An arginine on a helix, with two lysines next in sequence, stands out at this site on a DUF370 domain-containing protein from Leptotrichiaceae. Hydrophobic side chains lie on the strands nearby. The binder is an antibody Fv.

Target sequence: MYIYIENNNFIPLKDIILIIEHSDFVKDKKNRDYLNKYRKKIIDLSRKEPRTIIMTNEFIYISSYTNRALKMRAEEMENLKNL

Starting design: VH: DVKLVESGGGLVKLGGSLKLSCAASGFTFSDYIMSWVRQTPEKRLELVATIISPHHPMYHPDTMKGRFTISRDNAKNTLYLQMSSLKSEDTALYYCARQDEDYLYALGYWGQGTTLTVSS VL: DVVMTQTPLSLPVSLGDPASISCRSSQSVVDYLGDINLHWYLQKPGQSPKLLIYKVSNRASGVPDKFSGSGSGTDFTLKISRVEAEDQGVYFCSQGSPPYSTFGGGTKLEIK

Modelled complex:
Amino acid sequence: MYIYIENNNFIPLKDIILIIEHSDFVKDKKNRDYLNKYRKKIIDLSRKEPRTIIMTNEFIYISSYTNRALKMRAEEMENLKNL
Amino acid sequence: DVKLVESGGGLVKLGGSLKLSCAASGFTFSDYIMSWVRQTPEKRLELVATIISPHHPMYHPDTMKGRFTISRDNAKNTLYLQMSSLKSEDTALYYCARQDEDYLYALGYWGQGTTLTVSS
Amino acid sequence: DVVMTQTPLSLPVSLGDPASISCRSSQSVVDYLGDINLHWYLQKPGQSPKLLIYKVSNRASGVPDKFSGSGSGTDFTLKISRVEAEDQGVYFCSQGSPPYSTFGGGTKLEIK
Repeated sequence: MYIYIENNNFIPLKDIILIIEHSDFVKDKKNRDYLNKYRKKIIDLSRKEPRTIIMTNEFIYISSYTNRALKMRAEEMENLKNL
Repeated sequence: DVKLVESGGGLVKLGGSLKLSCAASGFTFSDYIMSWVRQTPEKRLELVATIISPHHPMYHPDTMKGRFTISRDNAKNTLYLQMSSLKSEDTALYYCARQDEDYLYALGYWGQGTTLTVSS
Repeated sequence: DVVMTQTPLSLPVSLGDPASISCRSSQSVVDYLGDINLHWYLQKPGQSPKLLIYKVSNRASGVPDKFSGSGSGTDFTLKISRVEAEDQGVYFCSQGSPPYSTFGGGTKLEIK
């Protein structure tokens, strides 16, 4: 059970703490301060526009895929595994 | 003093393979993001690959098509670039670079580079 | 792809005069926190690149205050208040974060 993001990264669902839309998350100053504090743990894979923040125990991923797109990609890859 | 020494460059035929190494000293290697940057004969700089940890390599999609593998051995303080299926456009001076002390998305230290020449 | 366009390509300057180098991005270079990942490097003759400025205007460690960076949107400038012989070389701007970082084509600064 994985989420598949840019640059051949895949994240086990069990490691995910939070998935949230970037624009919603950064509206709050406390959340912006949190991201700034943990910059060394941020892997920014967004090529044009940051859309989704994926927080895990080890790293914070930033993706240009929307929450919906990430769900669709996970379902597509699960279907390929069953073939 | 931060020191980065690249090695393993040379003359390689089209379609060949080569592994570059970068020996690091003067800092805690495992704490820093490391990159390979190449300078073409036209003097253009191109980011090739970046590695955050042994499990998180990242590649620039335009400079390779799955032909290169970046890795690091934190116990040996060494960064690697395995290159295969080499093309003439891969001819360049390859730099090992370390993240800046104050900002991780800037390249604060660069080695002297090792030259790869791909010939027919 | 974000294309970085530097002007001029060649910049002859008299010793002691100011210099100004421009870097333009093909699109916004603002990151997930609103920071602008626009950096400047100097490659002196026969040497590897060295970081001068990070995030538009922050001088890297050991860089003298005669170097200053500025800009916003897609237009960025590196200024050298008084050019000396040791400032000769090729200046590169760069944008972005790994793995998508791109570099400008360079500006060669020469003493005339």

All structures and outcomes here come from computation, not from experiment. Binder residues are marked heavy or light, and numbering runs sequentially along each chain, not by an antibody scheme.

Problem. True or false: compared with the starting design, light Val30 to Ala changes predicted binding very little.

Solution. False; predicted binding improves, and the edit is carried forward. Neither side chain at this CDR-L1 position keeps a steady contact with the target, and heavy Tyr103 loses its hydrogen bond to target Arg39. The contacts do not explain the gain.

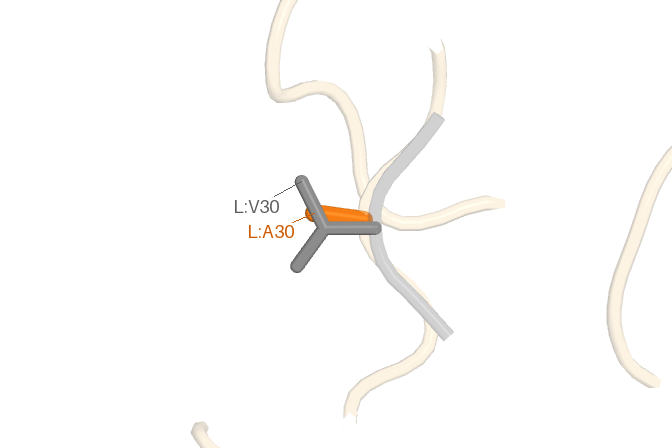
Light Val30 to Ala, with the old side chain gray and the new one orange; target residues, blue in close-ups, are too distant to appear here. Each close-up shows one of several predicted models, with close polar atoms joined by dashes; the text goes by what most predictions agree on, which may be fewer bonds.

Problem. How should the design with heavy Met58 to Leu rank against the best design so far?

Solution. Above it in predicted binding, so the edit stays. In CDR-H2, methionine rests against target Ile43 and Leu45, while leucine touches only Ile43. Light Tyr100 also loses contact with target Ser46. The less flexible leucine may fit this hydrophobic spot at a lower cost in ordering.

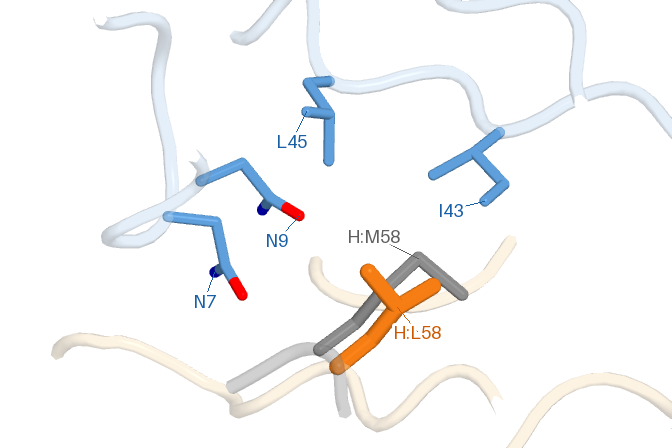
Heavy Met58 to Leu, with target Asn7, Asn9, Ile43 and Leu45.

Problem. Does light Tyr32 to Trp weaken or strengthen the binder's grip?

Solution. It greatly weakens the predicted grip and is dropped. This CDR-L1 tyrosine nestles among target Leu35, Ile42, Asp44, Pro50 and Ile62, with a hydrogen bond to target Arg39 and a backbone one with target His22. Tryptophan loses both bonds and trades target Ile42 and Asp44 for packing against His22 and Val26. Heavy His56 loses contacts too, suggesting that the larger ring shifts the whole binder.

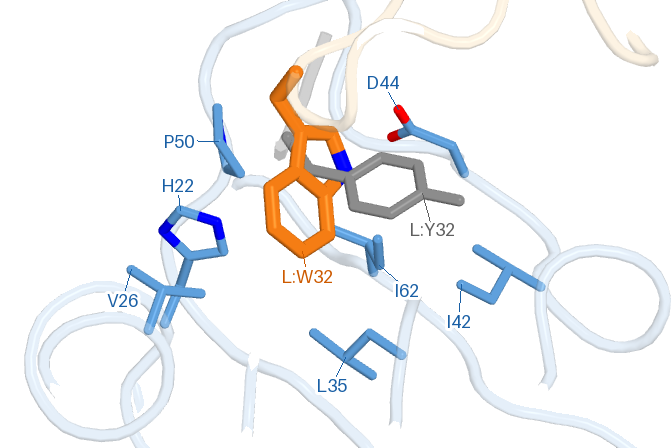
Light Tyr32 to Trp, with target His22, Val26, Leu35, Ile42, Asp44, Pro50 and Ile62.

Problem. Claim: the design with heavy Gln99 to Trp and the best design so far are predicted to bind about equally. True or false?

Solution. False; it is predicted to bind worse, so glutamine stays. This CDR-H3 glutamine only grazes target Lys40, and tryptophan finds no steady partner. Heavy Glu101 gains a salt bridge to target Lys40, but heavy His56 loses its bond to target Asn9 and its packing against Ile43 and Tyr61. Light Lys55 also comes near the like charge of target Arg39. These costs probably outweigh the gains.

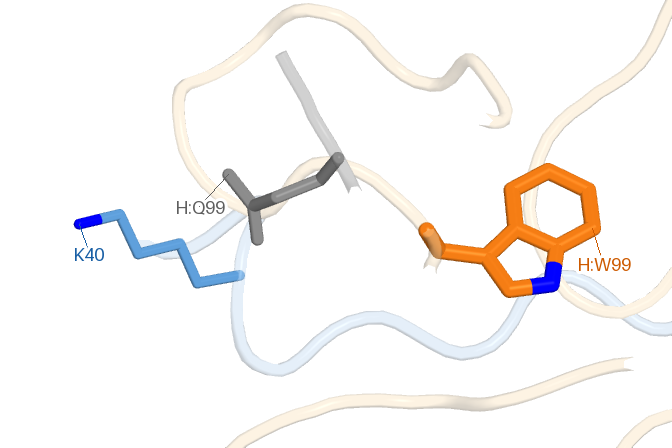
Heavy Gln99 to Trp, with target Lys40.

Problem. Would heavy Tyr59 to Ser together with light Tyr100 to Lys be a step backward?

Solution. Yes, predicted binding worsens, and neither edit is kept. Heavy position 59 loses a backbone hydrogen bond with target Asn7. In CDR-L3, light Tyr100 lies against target Leu45 and Arg47 and bonds to the Leu45 backbone. Lysine still touches Leu45 but leaves Arg47, pairing with target Asp44 and bonding to the backbone of target Ser46. The salt bridge from heavy Asp62 to target Arg47 also goes. Neither edit can be blamed alone.

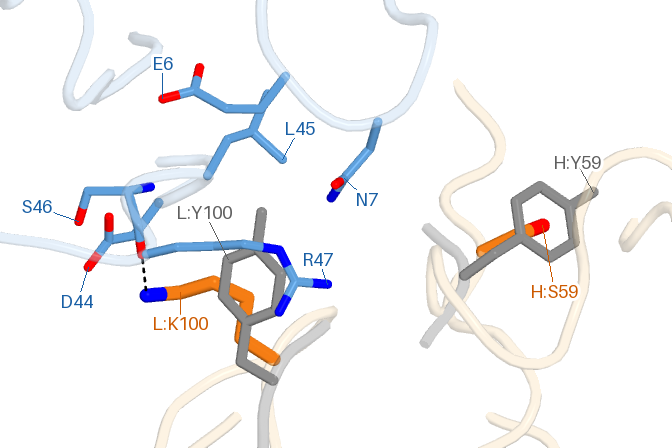
Heavy Tyr59 to Ser and light Tyr100 to Lys, with target Glu6, Asn7, Asp44, Leu45, Ser46 and Arg47.

Problem. True or false: light Pro99 to Asp makes little difference to predicted binding.

Solution. False; predicted binding deteriorates sharply, and proline stays. This CDR-L3 proline sits against target Leu45, whereas with aspartate the binder cannot be placed reliably on the target. A charge beside a hydrophobic side chain and a loss of loop rigidity are both plausible causes.

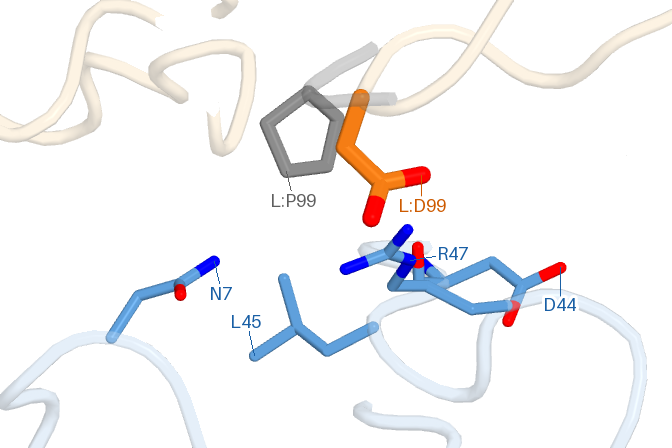
Light Pro99 to Asp, with target Asn7, Asp44, Leu45 and Arg47.

Problem. Where does light Tyr100 to Arg rank against the best design so far?

Solution. Far below it in predicted binding, and the edit is discarded. Tyrosine lies along target Leu45 and Arg47, but the arginine design's pose is too uncertain for contacts to be read. Replacing an aromatic ring with a positive charge near target Arg47 may be unfavorable, which would also fit the lysine design.

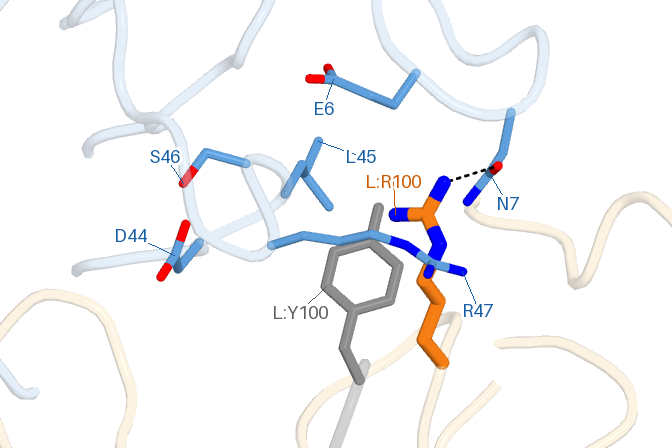
Light Tyr100 to Arg, with target Glu6, Asn7, Asp44, Leu45, Ser46 and Arg47.

Problem. Do heavy Phe29 to Leu and heavy Leu104 to Glu together weaken or strengthen the grip?

Solution. They strengthen the predicted grip, and both are carried forward. Heavy position 29, in CDR-H1, has no steady target contact before or after. In CDR-H3, glutamate lies against target Arg39 and Lys40 as leucine does, and its charge may suit them, although no salt bridge appears.

Heavy Pro54 now meets target Phe59, heavy Tyr103 meets target Arg39, and heavy Tyr105 bonds to that arginine's backbone, while heavy Asp62 loses its bridge to target Arg47. The credit cannot be divided between the edits.

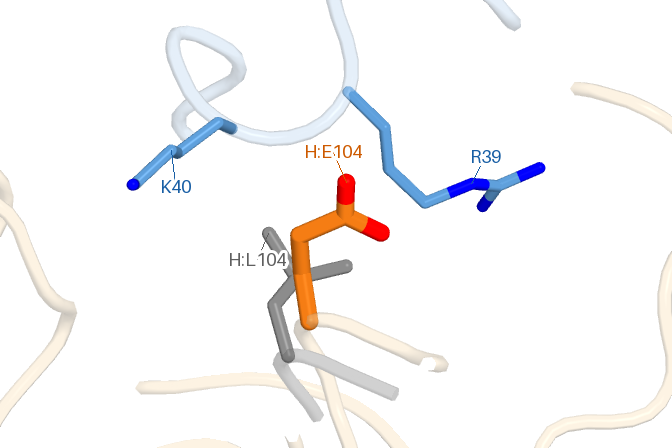
Heavy Leu104 to Glu, with target Arg39 and Lys40.

Problem. Claim: heavy Tyr103 to Arg leaves predicted binding about equal to that of the best design so far. True or false?

Solution. True, about equal in the prediction, and tyrosine is retained. Its contact with target Arg39 disappears, and arginine makes no steady replacement. Other heavy-chain contacts with target Arg39 and Lys40 fade, while light Tyr32 comes to rest on Arg39, perhaps compensating.

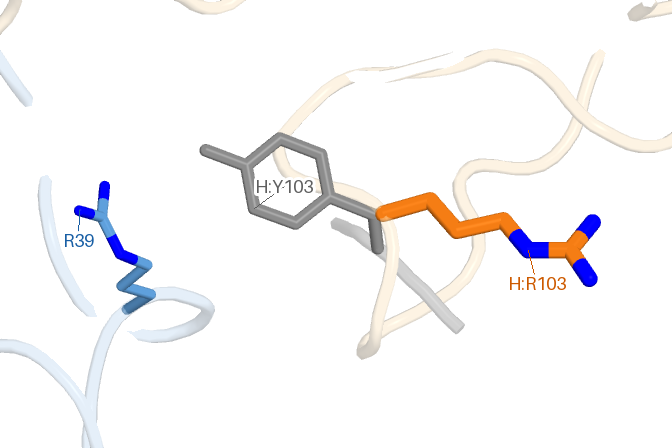
Heavy Tyr103 to Arg, with target Arg39.

Problem. Would light Pro98 to Met set this binder back?

Solution. Yes, computed binding worsens, so proline remains. Either residue only brushes target Asp44, and heavy Asp62 even regains its bridge to target Arg47. The contacts do not account for the loss; proline may help shape CDR-L3.

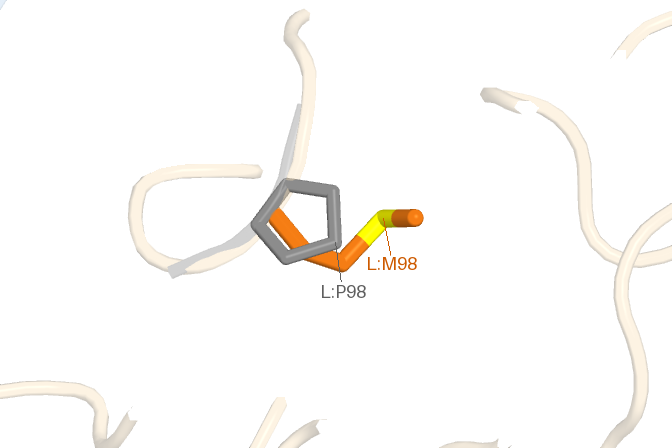
Light Pro98 to Met, with no target residue near enough to draw.

Problem. True or false: compared with the best design so far, heavy Tyr105 to Pro changes predicted binding very little.

Solution. False; predicted binding deteriorates, and the edit is dropped. Tyrosine leans on target Arg39 and hydrogen-bonds to its backbone, and proline does neither. Heavy Tyr103 also leaves Arg39, and backbone bonds with target Lys40 and Lys48 vanish. New CDR-H2 packing against target Ile43 and Glu58 apparently cannot make up for this.

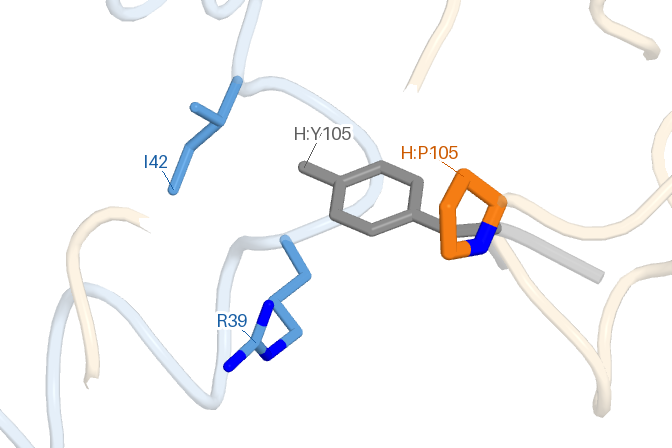
Heavy Tyr105 to Pro, with target Arg39 and Ile42.

Problem. How should light Tyr100 to Phe rank against the best design so far?

Solution. Level with it in predicted binding, so tyrosine stays. Both rings lie against target Leu45 and Arg47, and by this stage tyrosine no longer shows its bond to the Leu45 backbone. The ring seems to matter more than the hydroxyl.

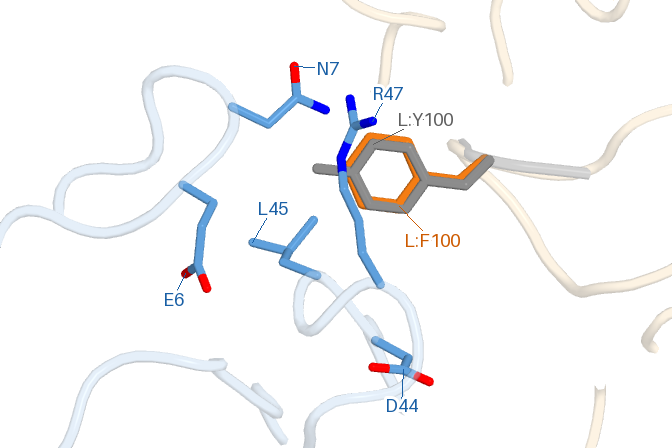
Light Tyr100 to Phe, with target Glu6, Asn7, Asp44, Leu45 and Arg47.

Problem. Does heavy Leu58 to Ser loosen or tighten the grip?

Solution. It loosens the modelled grip, and leucine is kept. Small, polar serine gives up the contact with target Ile43, and neighboring heavy Tyr59 loses its backbone bond with target Asn7. Heavy Asp62 regains its bridge to target Arg47, but hydrophobic cover for Ile43 appears to be worth more.

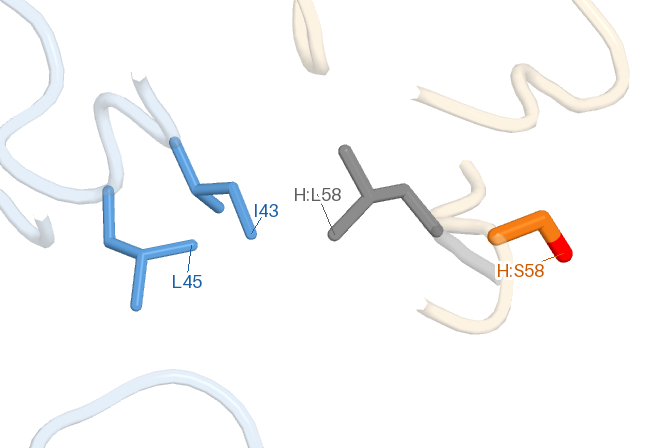
Heavy Leu58 to Ser, with target Ile43 and Leu45.

Problem. Claim: the design with heavy Tyr103 to Met matches the best design so far in predicted binding. True or false?

Solution. True, the two are expected to bind about equally, and the edit is not adopted. Like arginine, methionine loses the contact with target Arg39 while light Tyr32 picks one up. Heavy Glu101 also pairs with target Lys40 as other contacts to that lysine lapse. The ring at heavy position 103 looks dispensable.

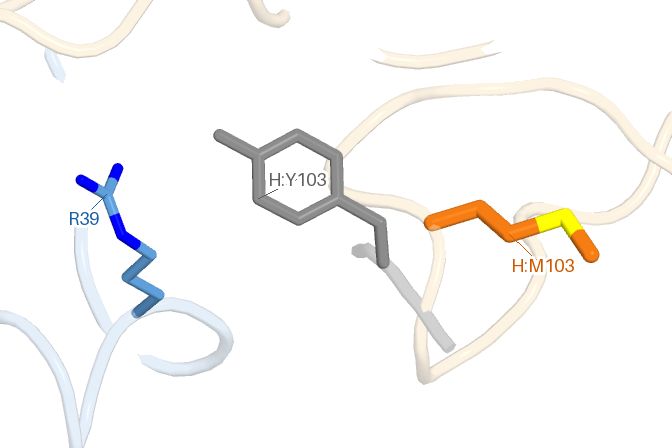
Heavy Tyr103 to Met, with target Arg39.

Problem. Would heavy His56 to Gly combined with heavy Tyr105 to Asp be a step backward?

Solution. Yes, predicted binding worsens, and both edits are discarded. The CDR-H2 histidine hydrogen-bonds to target Asn9 and Tyr61 and fits against target Ile43, Phe59 and Tyr61; glycine keeps none of this. Aspartate, despite its complementary charge, loses the tyrosine's hold on target Arg39. Either loss could contribute, and this design does not separate them.

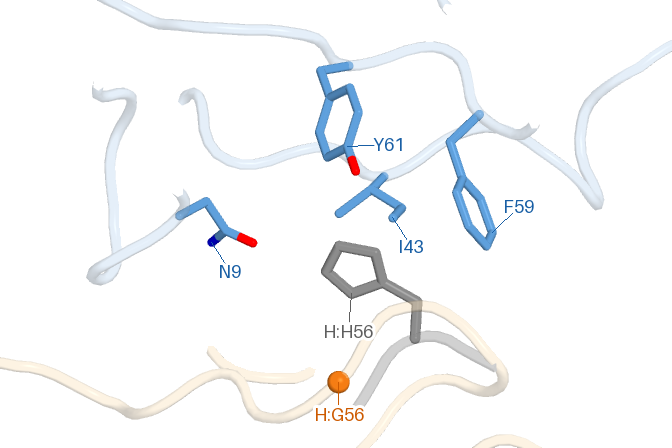
Heavy His56 to Gly, with target Asn9, Ile43, Phe59 and Tyr61.

The best design overall carries light Val30 to Ala, heavy Met58 to Leu, heavy Phe29 to Leu and heavy Leu104 to Glu. It is predicted to bind far better than the start, with a confidently modelled interface.

Final design: VH: DVKLVESGGGLVKLGGSLKLSCAASGFTLSDYIMSWVRQTPEKRLELVATIISPHHPLYHPDTMKGRFTISRDNAKNTLYLQMSSLKSEDTALYYCARQDEDYEYALGYWGQGTTLTVSS VL: DVVMTQTPLSLPVSLGDPASISCRSSQSVADYLGDINLHWYLQKPGQSPKLLIYKVSNRASGVPDKFSGSGSGTDFTLKISRVEAEDQGVYFCSQGSPPYSTFGGGTKLEIK

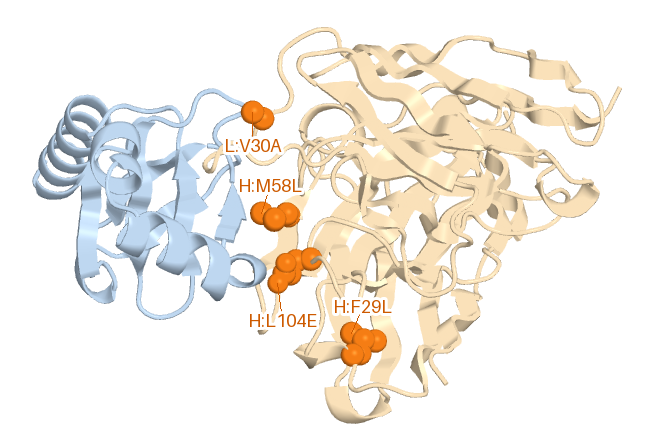
The whole final complex, with the target pale blue, the binder pale orange and the side chains that differ from the start as orange spheres.

Against this target, the predictions favor covering the hydrophobic patch around Ile43, Leu45 and Phe59. That means leucine at heavy 58, proline at light 99, tyrosine or phenylalanine at light 100, and probably histidine at heavy 56. Light 32 favors tyrosine, which fits between target Leu35 and Ile62. Around target Arg39 and Lys40, the predictions favor tyrosine at heavy 105 and accept glutamate at heavy 104, tested only alongside heavy Leu29, while heavy 103 tolerates change. Light Ala30 and light Pro98 are preferred despite little or no direct contact.

The predictions argue against tryptophan at light 32 or heavy 99, aspartate at light 99, a positive charge at light 100, a small polar residue at heavy 58, and giving up established packing in exchange for a new salt bridge.